# Design review: a nanobody against a bacterial DUF5082 protein

The helical site on this bacterial DUF5082 domain-containing protein posed a problem of mixed chemistry. Acidic and basic side chains surrounded a few nonpolar ones, so a binder had to cover the greasy spots without stranding charges. All structures and binding effects described here came from computation rather than measurement.

Target sequence: MQKKIAKLEQRIKDIKAELTQLGDMRPGSLSTQCRSWGGQYRQLSYTHRGKGHTEYVQDGVKQQVQQELRNYKKFRALTQEWIDTAIQLAKMKVDMQKAQNSKRR

Starting nanobody: QVQLVESGGGLVQPGGSLRLSCVASGFDDDSYRRNWFRQAPGKEREFVAGVYILTGYAYYADSVKGRFTVSRDDAKNTVYLQMNSLKPEDTGVYYCKRDLFDGGGDLWGQGTQVTVSS

Predicted starting complex, target first:
Amino acid sequence: MQKKIAKLEQRIKDIKAELTQLGDMRPGSLSTQCRSWGGQYRQLSYTHRGKGHTEYVQDGVKQQVQQELRNYKKFRALTQEWIDTAIQLAKMKVDMQKAQNSKRR
Amino acid sequence: QVQLVESGGGLVQPGGSLRLSCVASGFDDDSYRRNWFRQAPGKEREFVAGVYILTGYAYYADSVKGRFTVSRDDAKNTVYLQMNSLKPEDTGVYYCKRDLFDGGGDLWGQGTQVTVSS
Repeated sequence: MQKKIAKLEQRIKDIKAELTQLGDMRPGSLSTQCRSWGGQYRQLSYTHRGKGHTEYVQDGVKQQVQQELRNYKKFRALTQEWIDTAIQLAKMKVDMQKAQNSKRR
Repeated sequence: QVQLVESGGGLVQPGGSLRLSCVASGFDDDSYRRNWFRQAPGKEREFVAGVYILTGYAYYADSVKGRFTVSRDDAKNTVYLQMNSLKPEDTGVYYCKRDLFDGGGDLWGQGTQVTVSS
């Protein structure tokens, strides 16, 4: 039980380290849209404070926007994994406290 | 629409191995975790193993730890379950489940039968 707790604590430390390495981020999805005459353009769609937004994305900044979107997805994944791990860690600490209390009897 | 399709099940002797695949069809950027569950006849589905899609961190039920391994191929949108040292108690229908970041409705595959028998 102590070894499992230490592993979870180390995973949280590793998550924190990964979070500090993230670059600029922005939420959303990038899509290619067709104009009525057949031309194409890229559109970024995102939600902020419950409101939907769309922006045109010029080819010159497409790569930067894609990297920012990837960074945001990783931020979401790392923070949710931290929450999952923290919940598991809290439950294990409670179980360890119960086991120690039983030994005092 | 995103769909999950399991494959790779079959009949195998105790001590044998099988590799299950879970392919996600369709474009789905909202996947958070991919989990494996199993269900023996007359029993509830039980968790087996899973993986965090973007980080690759895998986790396992105690009953399969050391015998089963989860891996992923992000290019194919596929998660694998390698099952080694199979026991009769591993028999059941194996289901793939996708969890979403926002905790939306469950997405389950149709299941693949695994039978471990002499």

Numbering runs sequentially along each chain, not by an antibody scheme. The starting design was the first running best.

## 1. Y52R/T55N/Y57K

With Y52R/T55N/Y57K in CDR2, predicted binding dropped. Binder Tyr52 had hydrogen-bonded to target Asp84, Thr55 had bonded to Glu81, and Tyr57 had rested against target Arg11 and Glu81. The candidate could not be placed reliably. New positive charges apparently did not compensate for the lost rings, though no single change could be blamed.

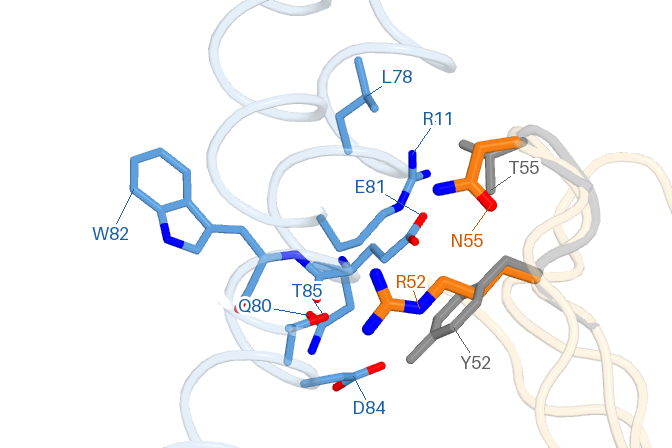
Y52R and T55N overlaid on the earlier pose near target Leu78, Glu81 and Asp84, with old side chains gray, new ones orange and target residues blue. Dashes in these pictures mark polar contacts in a single prediction; the text counts only contacts that most of the models share.

## 2. Y32Q

Altering CDR1 by Y32Q loosened the modelled grip. Binder Tyr32 had hydrogen-bonded to target Asp84 and the backbone of Gln80 and Glu81. Glutamine gave no dependable pose; it can also form hydrogen bonds, but probably lacked the ring's reach and rigidity.

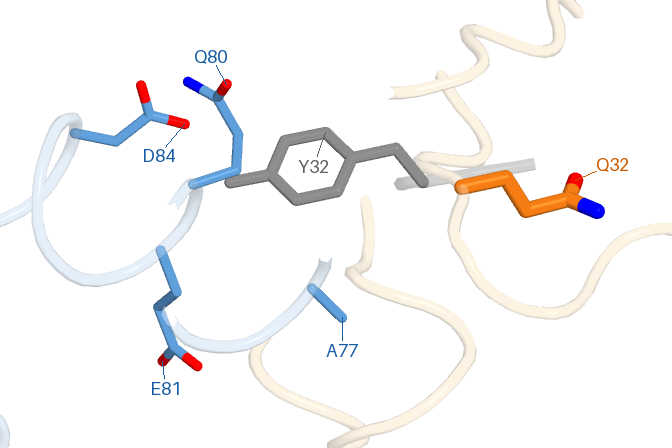
Y32Q beside target Gln80, Glu81 and Asp84.

## 3. Y52F

The model classed Y52F as affinity-reducing. Phenylalanine kept the ring that had lain against target Glu81 but lacked the hydroxyl that bonded to Asp84. The binding mode became uncertain, suggesting that this hydroxyl mattered.

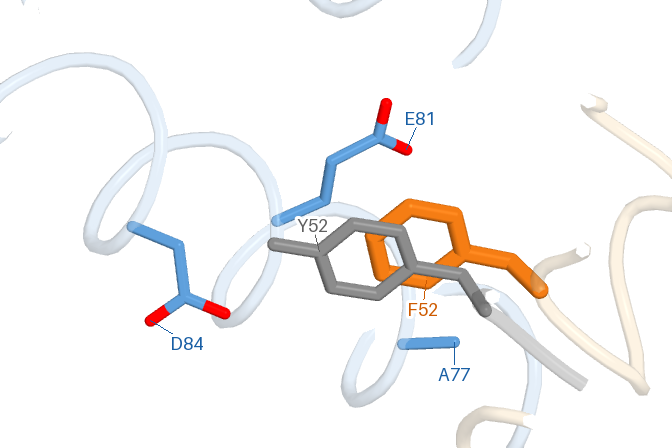
Y52F beside target Glu81 and Asp84.

## 4. L54F/T55Y/Y57R

With L54F/T55Y/Y57R, the candidate was predicted to outperform the running best, and replaced it. Binder Tyr55 kept threonine's contacts with target Leu78 and Glu81, reached Lys74 and Ala77, and bonded to the Ala77 backbone. Arg57 formed a salt bridge with target Glu81, despite the like charge of nearby Arg11. Phe54 retained target Lys73 but left Ala77, and binder Tyr32 lost its hydrogen bonds. The new contacts plausibly outweighed those costs.

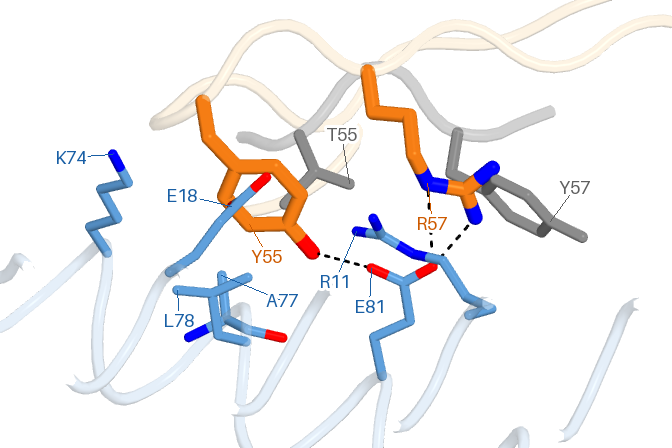
T55Y and Y57R among target Arg11, Lys74, Ala77, Leu78 and Glu81.

## 5. D29F/Y55D/F101E

According to the model, D29F/Y55D/F101E greatly diminished binding. Binder Asp29 had bonded through its backbone to target Lys73, Tyr55 had covered Leu78, and Phe101 in CDR3 had leaned on Arg76 and Ala77. No clear pose remained. One possible cause was the carboxylate at 55, a poor partner for nonpolar Leu78 and acidic Glu81.

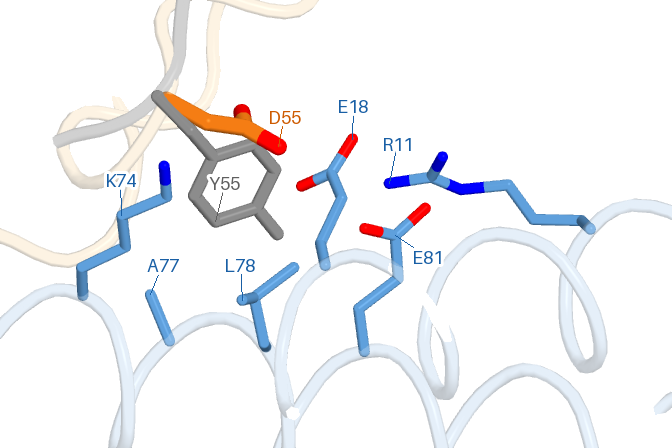
Y55D overlaid on the earlier pose near target Ala77, Leu78 and Glu81.

## 6. Y55L/R57Y/D102W

Predicted binding rose with Y55L/R57Y/D102W, which became the running best. Binder Leu55 gave up tyrosine's hydrogen bonds and nestled among target Asp14, Ile15, Glu18 and Leu78. Tyr57 traded the Glu81 salt bridge for a hydrogen bond to target Asp14 and removed the like charge beside Arg11.

In CDR3, Trp102 gave up aspartate's salt bridge with target Arg76. It lay against Arg76 and Ile83, hydrogen-bonding to Thr79 and the Arg76 backbone, while its own backbone bonded to Gln80. Binder Tyr32 also regained its bond to Asp84. Better nonpolar coverage may have helped, but the credit could not be divided.

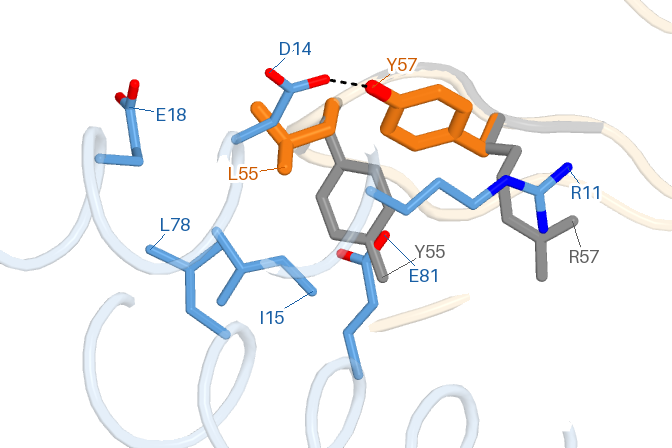
Y55L and R57Y, with the old binder overlaid on the new pose, near target Arg11, Asp14, Ile15 and Leu78.

## 7. D29S

Changing CDR1 by D29S sharply loosened the computed grip and left the pose unresolved. Binder Asp29 had no consistent target contact at this stage, so the contacts did not explain the loss.

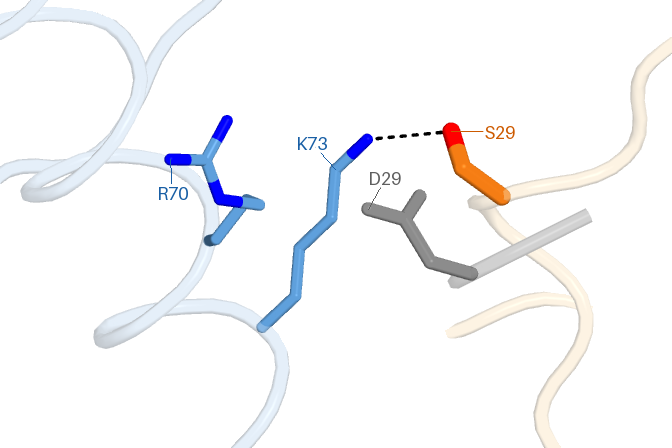
D29S with target Arg70 and Lys73.

## 8. Y57P

Y57P was predicted to be strongly affinity-reducing, with no trustworthy pose. Proline could supply neither the binder ring that lay against target Arg11 nor the hydroxyl bonded to Asp14, and may also have strained CDR2.

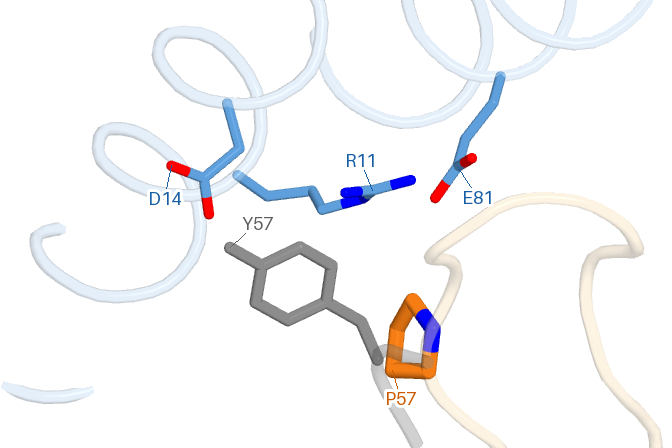
Y57P near target Arg11, Asp14 and Glu81.

## 9. Y52H

Against Y52H, the running best remained by far the better predicted binder. Binder Tyr52 had contacted target Glu81 and bonded to Asp84; histidine found no settled placement. Together with Y52F, this suggested that the position needed a hydrogen-bond donor at tyrosine's full length.

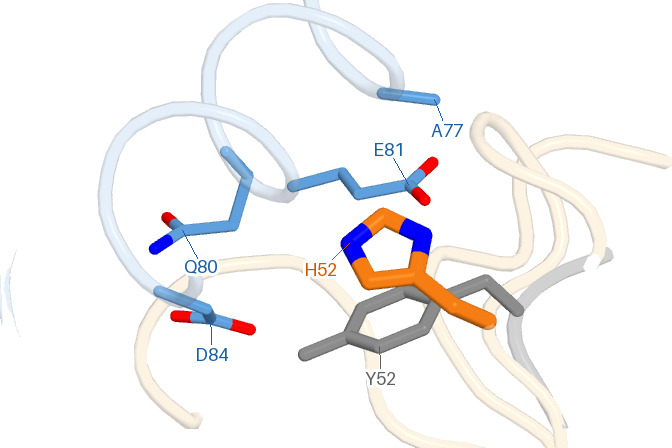
Y52H overlaid on the earlier pose near target Glu81 and Asp84.

## 10. Y32D/A58G/G103S

The model indicated that Y32D/A58G/G103S weakened binding severely, leaving the complex ill-defined. Binder Ala58 had no lasting contact, and Gly103 only grazed target Gln80. Tyr32, however, had covered target Ala77 and Gln80 and bonded to Asp84. Putting an acid beside that acid was the likeliest cause, though it was not tested alone.

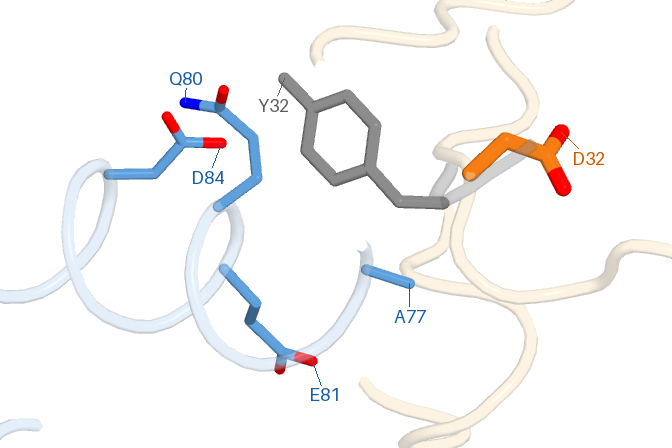
Y32D overlaid on the earlier pose near target Ala77, Gln80 and Asp84.

## 11. F54L

F54L raised predicted binding and was carried forward. Binder Phe54 had touched target Lys74 and Ala77; leucine kept Lys74 and reached Leu78 instead. Binder Asp30 lost its salt bridge with target Lys73, and Tyr32 left Ala77. The branched side chain seemed to fit this surface better, even though phenylalanine had arrived in an improved candidate.

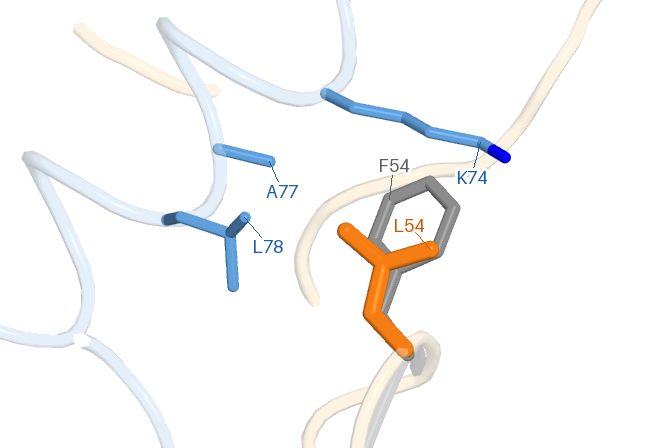
F54L beside target Lys74, Ala77 and Leu78.

## 12. Y57R

Altering the binder by Y57R greatly loosened its predicted grip, and no reliable pose emerged. The change replaced a ring resting on target Arg11 with a like charge. Arginine had been tolerated in candidate 4, bridging to Glu81 when the binder carried Tyr55, so its fit probably depended on its neighbours.

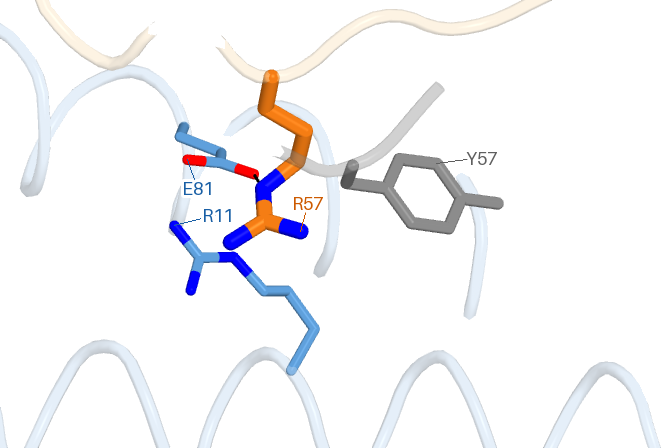
Y57R near target Arg11 and Glu81.

## 13. F101S

F101S was computed to be affinity-enhancing and became the running best. Binder Phe101 had contacted target Lys73, Arg76 and Ala77, whereas serine touched only Gln80. Binder Asp28 lost a salt bridge with Lys73, but Asp30 regained contact with Lys73, Tyr32 returned to Ala77, and Tyr57 bonded to Asp14 again. Removing the bulk may have let the loops sit more closely.

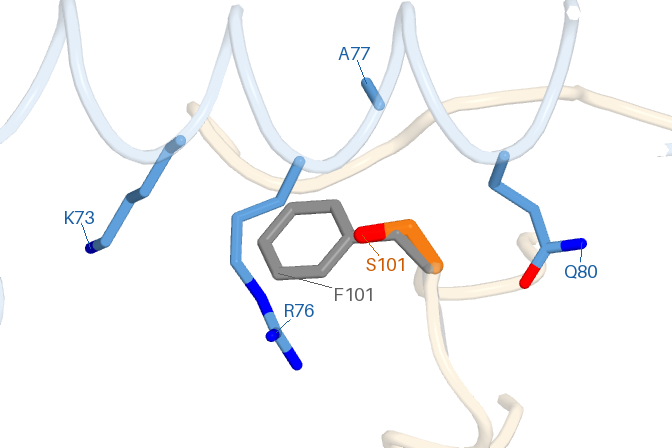
F101S among target Lys73, Arg76, Ala77 and Gln80.

## 14. D29Y/S31R/Y32G

With D29Y/S31R/Y32G, the running best stayed far ahead in predicted binding. Binder Asp29 had touched target Lys73, and Ser31 had brushed Ala77. Glycine erased Tyr32's packing and its bond to target Asp84, while Arg31 added positive charge near a basic stretch. Any of these could have contributed to the indeterminate pose.

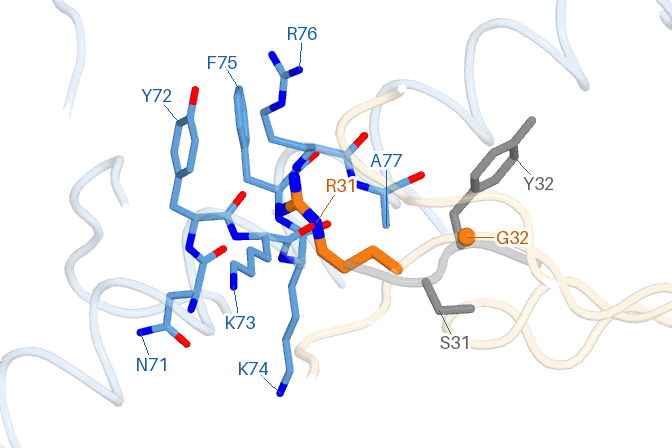
S31R and Y32G overlaid on the earlier pose near target Lys73, Lys74, Arg76 and Ala77.

## 15. R33F/L54V/L55F

By the model's account, R33F/L54V/L55F diminished binding markedly, with no credible placement. Phe33 removed the binder's salt bridge to target Asp84. Valine may have been too short for target Lys74 and Leu78, and phenylalanine may have fitted poorly beside Ile15, but these effects were not separated.

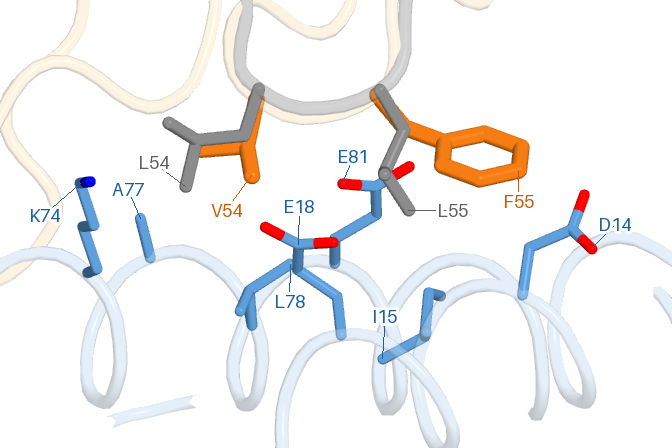
L55F and L54V overlaid on the earlier pose near target Ile15, Lys74 and Leu78.

## 16. Y32P/L54F/W102I

Predicted binding fell steeply with Y32P/L54F/W102I, and the pose was uncertain. Proline removed the binder's Tyr32 bond to target Asp84, and Phe54 reversed an earlier gain. Isoleucine lacked both the broad face that Trp102 laid along target Arg76, Thr79, Gln80 and Ile83 and its ring hydrogen-bond donor. Each was a plausible cost.

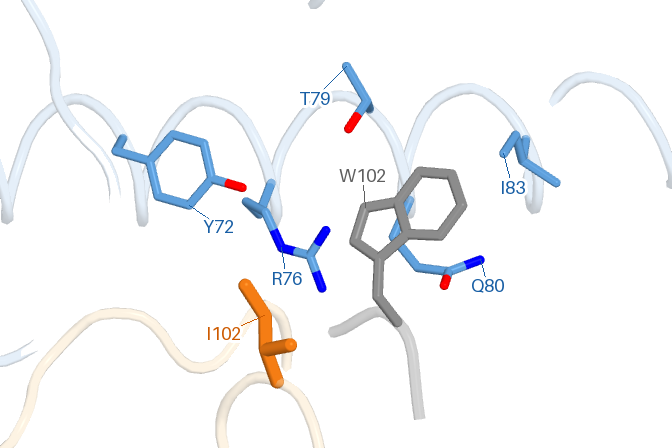
W102I overlaid on the earlier pose near target Arg76, Thr79, Gln80 and Ile83.

## What the predictions favored

Candidate 13 was best overall, differing from the start by T55L/F101S/D102W. It was predicted to bind far better than the starting design, with moderate confidence in the modelled interface.

Final nanobody: QVQLVESGGGLVQPGGSLRLSCVASGFDDDSYRRNWFRQAPGKEREFVAGVYILLGYAYYADSVKGRFTVSRDDAKNTVYLQMNSLKPEDTGVYYCKRDLSWGGGDLWGQGTQVTVSS

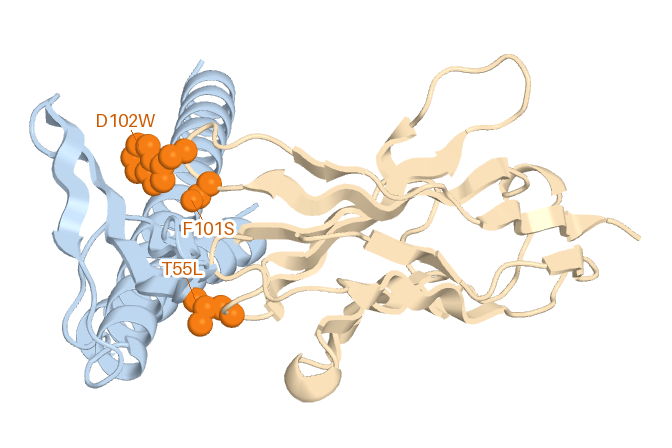
The final complex, with the target pale blue, the binder pale orange and side chains that differ from the start as orange spheres.

The predictions favored binder Tyr32, Arg33 and Tyr52 converging on target Asp84, with both tyrosines supported by single changes. They favored leucines at binder 54 and 55 over target Leu78, with Leu55 also reaching Ile15, and Tyr57 against target Arg11 and Asp14. In CDR3, they favored a small serine at 101 beside Trp102, which spanned target Arg76 to Ile83, although Leu55 and Trp102 were never tested alone.

They argued against replacing the tyrosines at binder 32 and 52, and against proline at 57 or, once Leu55 was present, arginine there. Binder Asp29 was also worth keeping despite its modest contacts. On this charged surface, well-fitted nonpolar side chains and precisely placed hydroxyls were generally favored over added charge.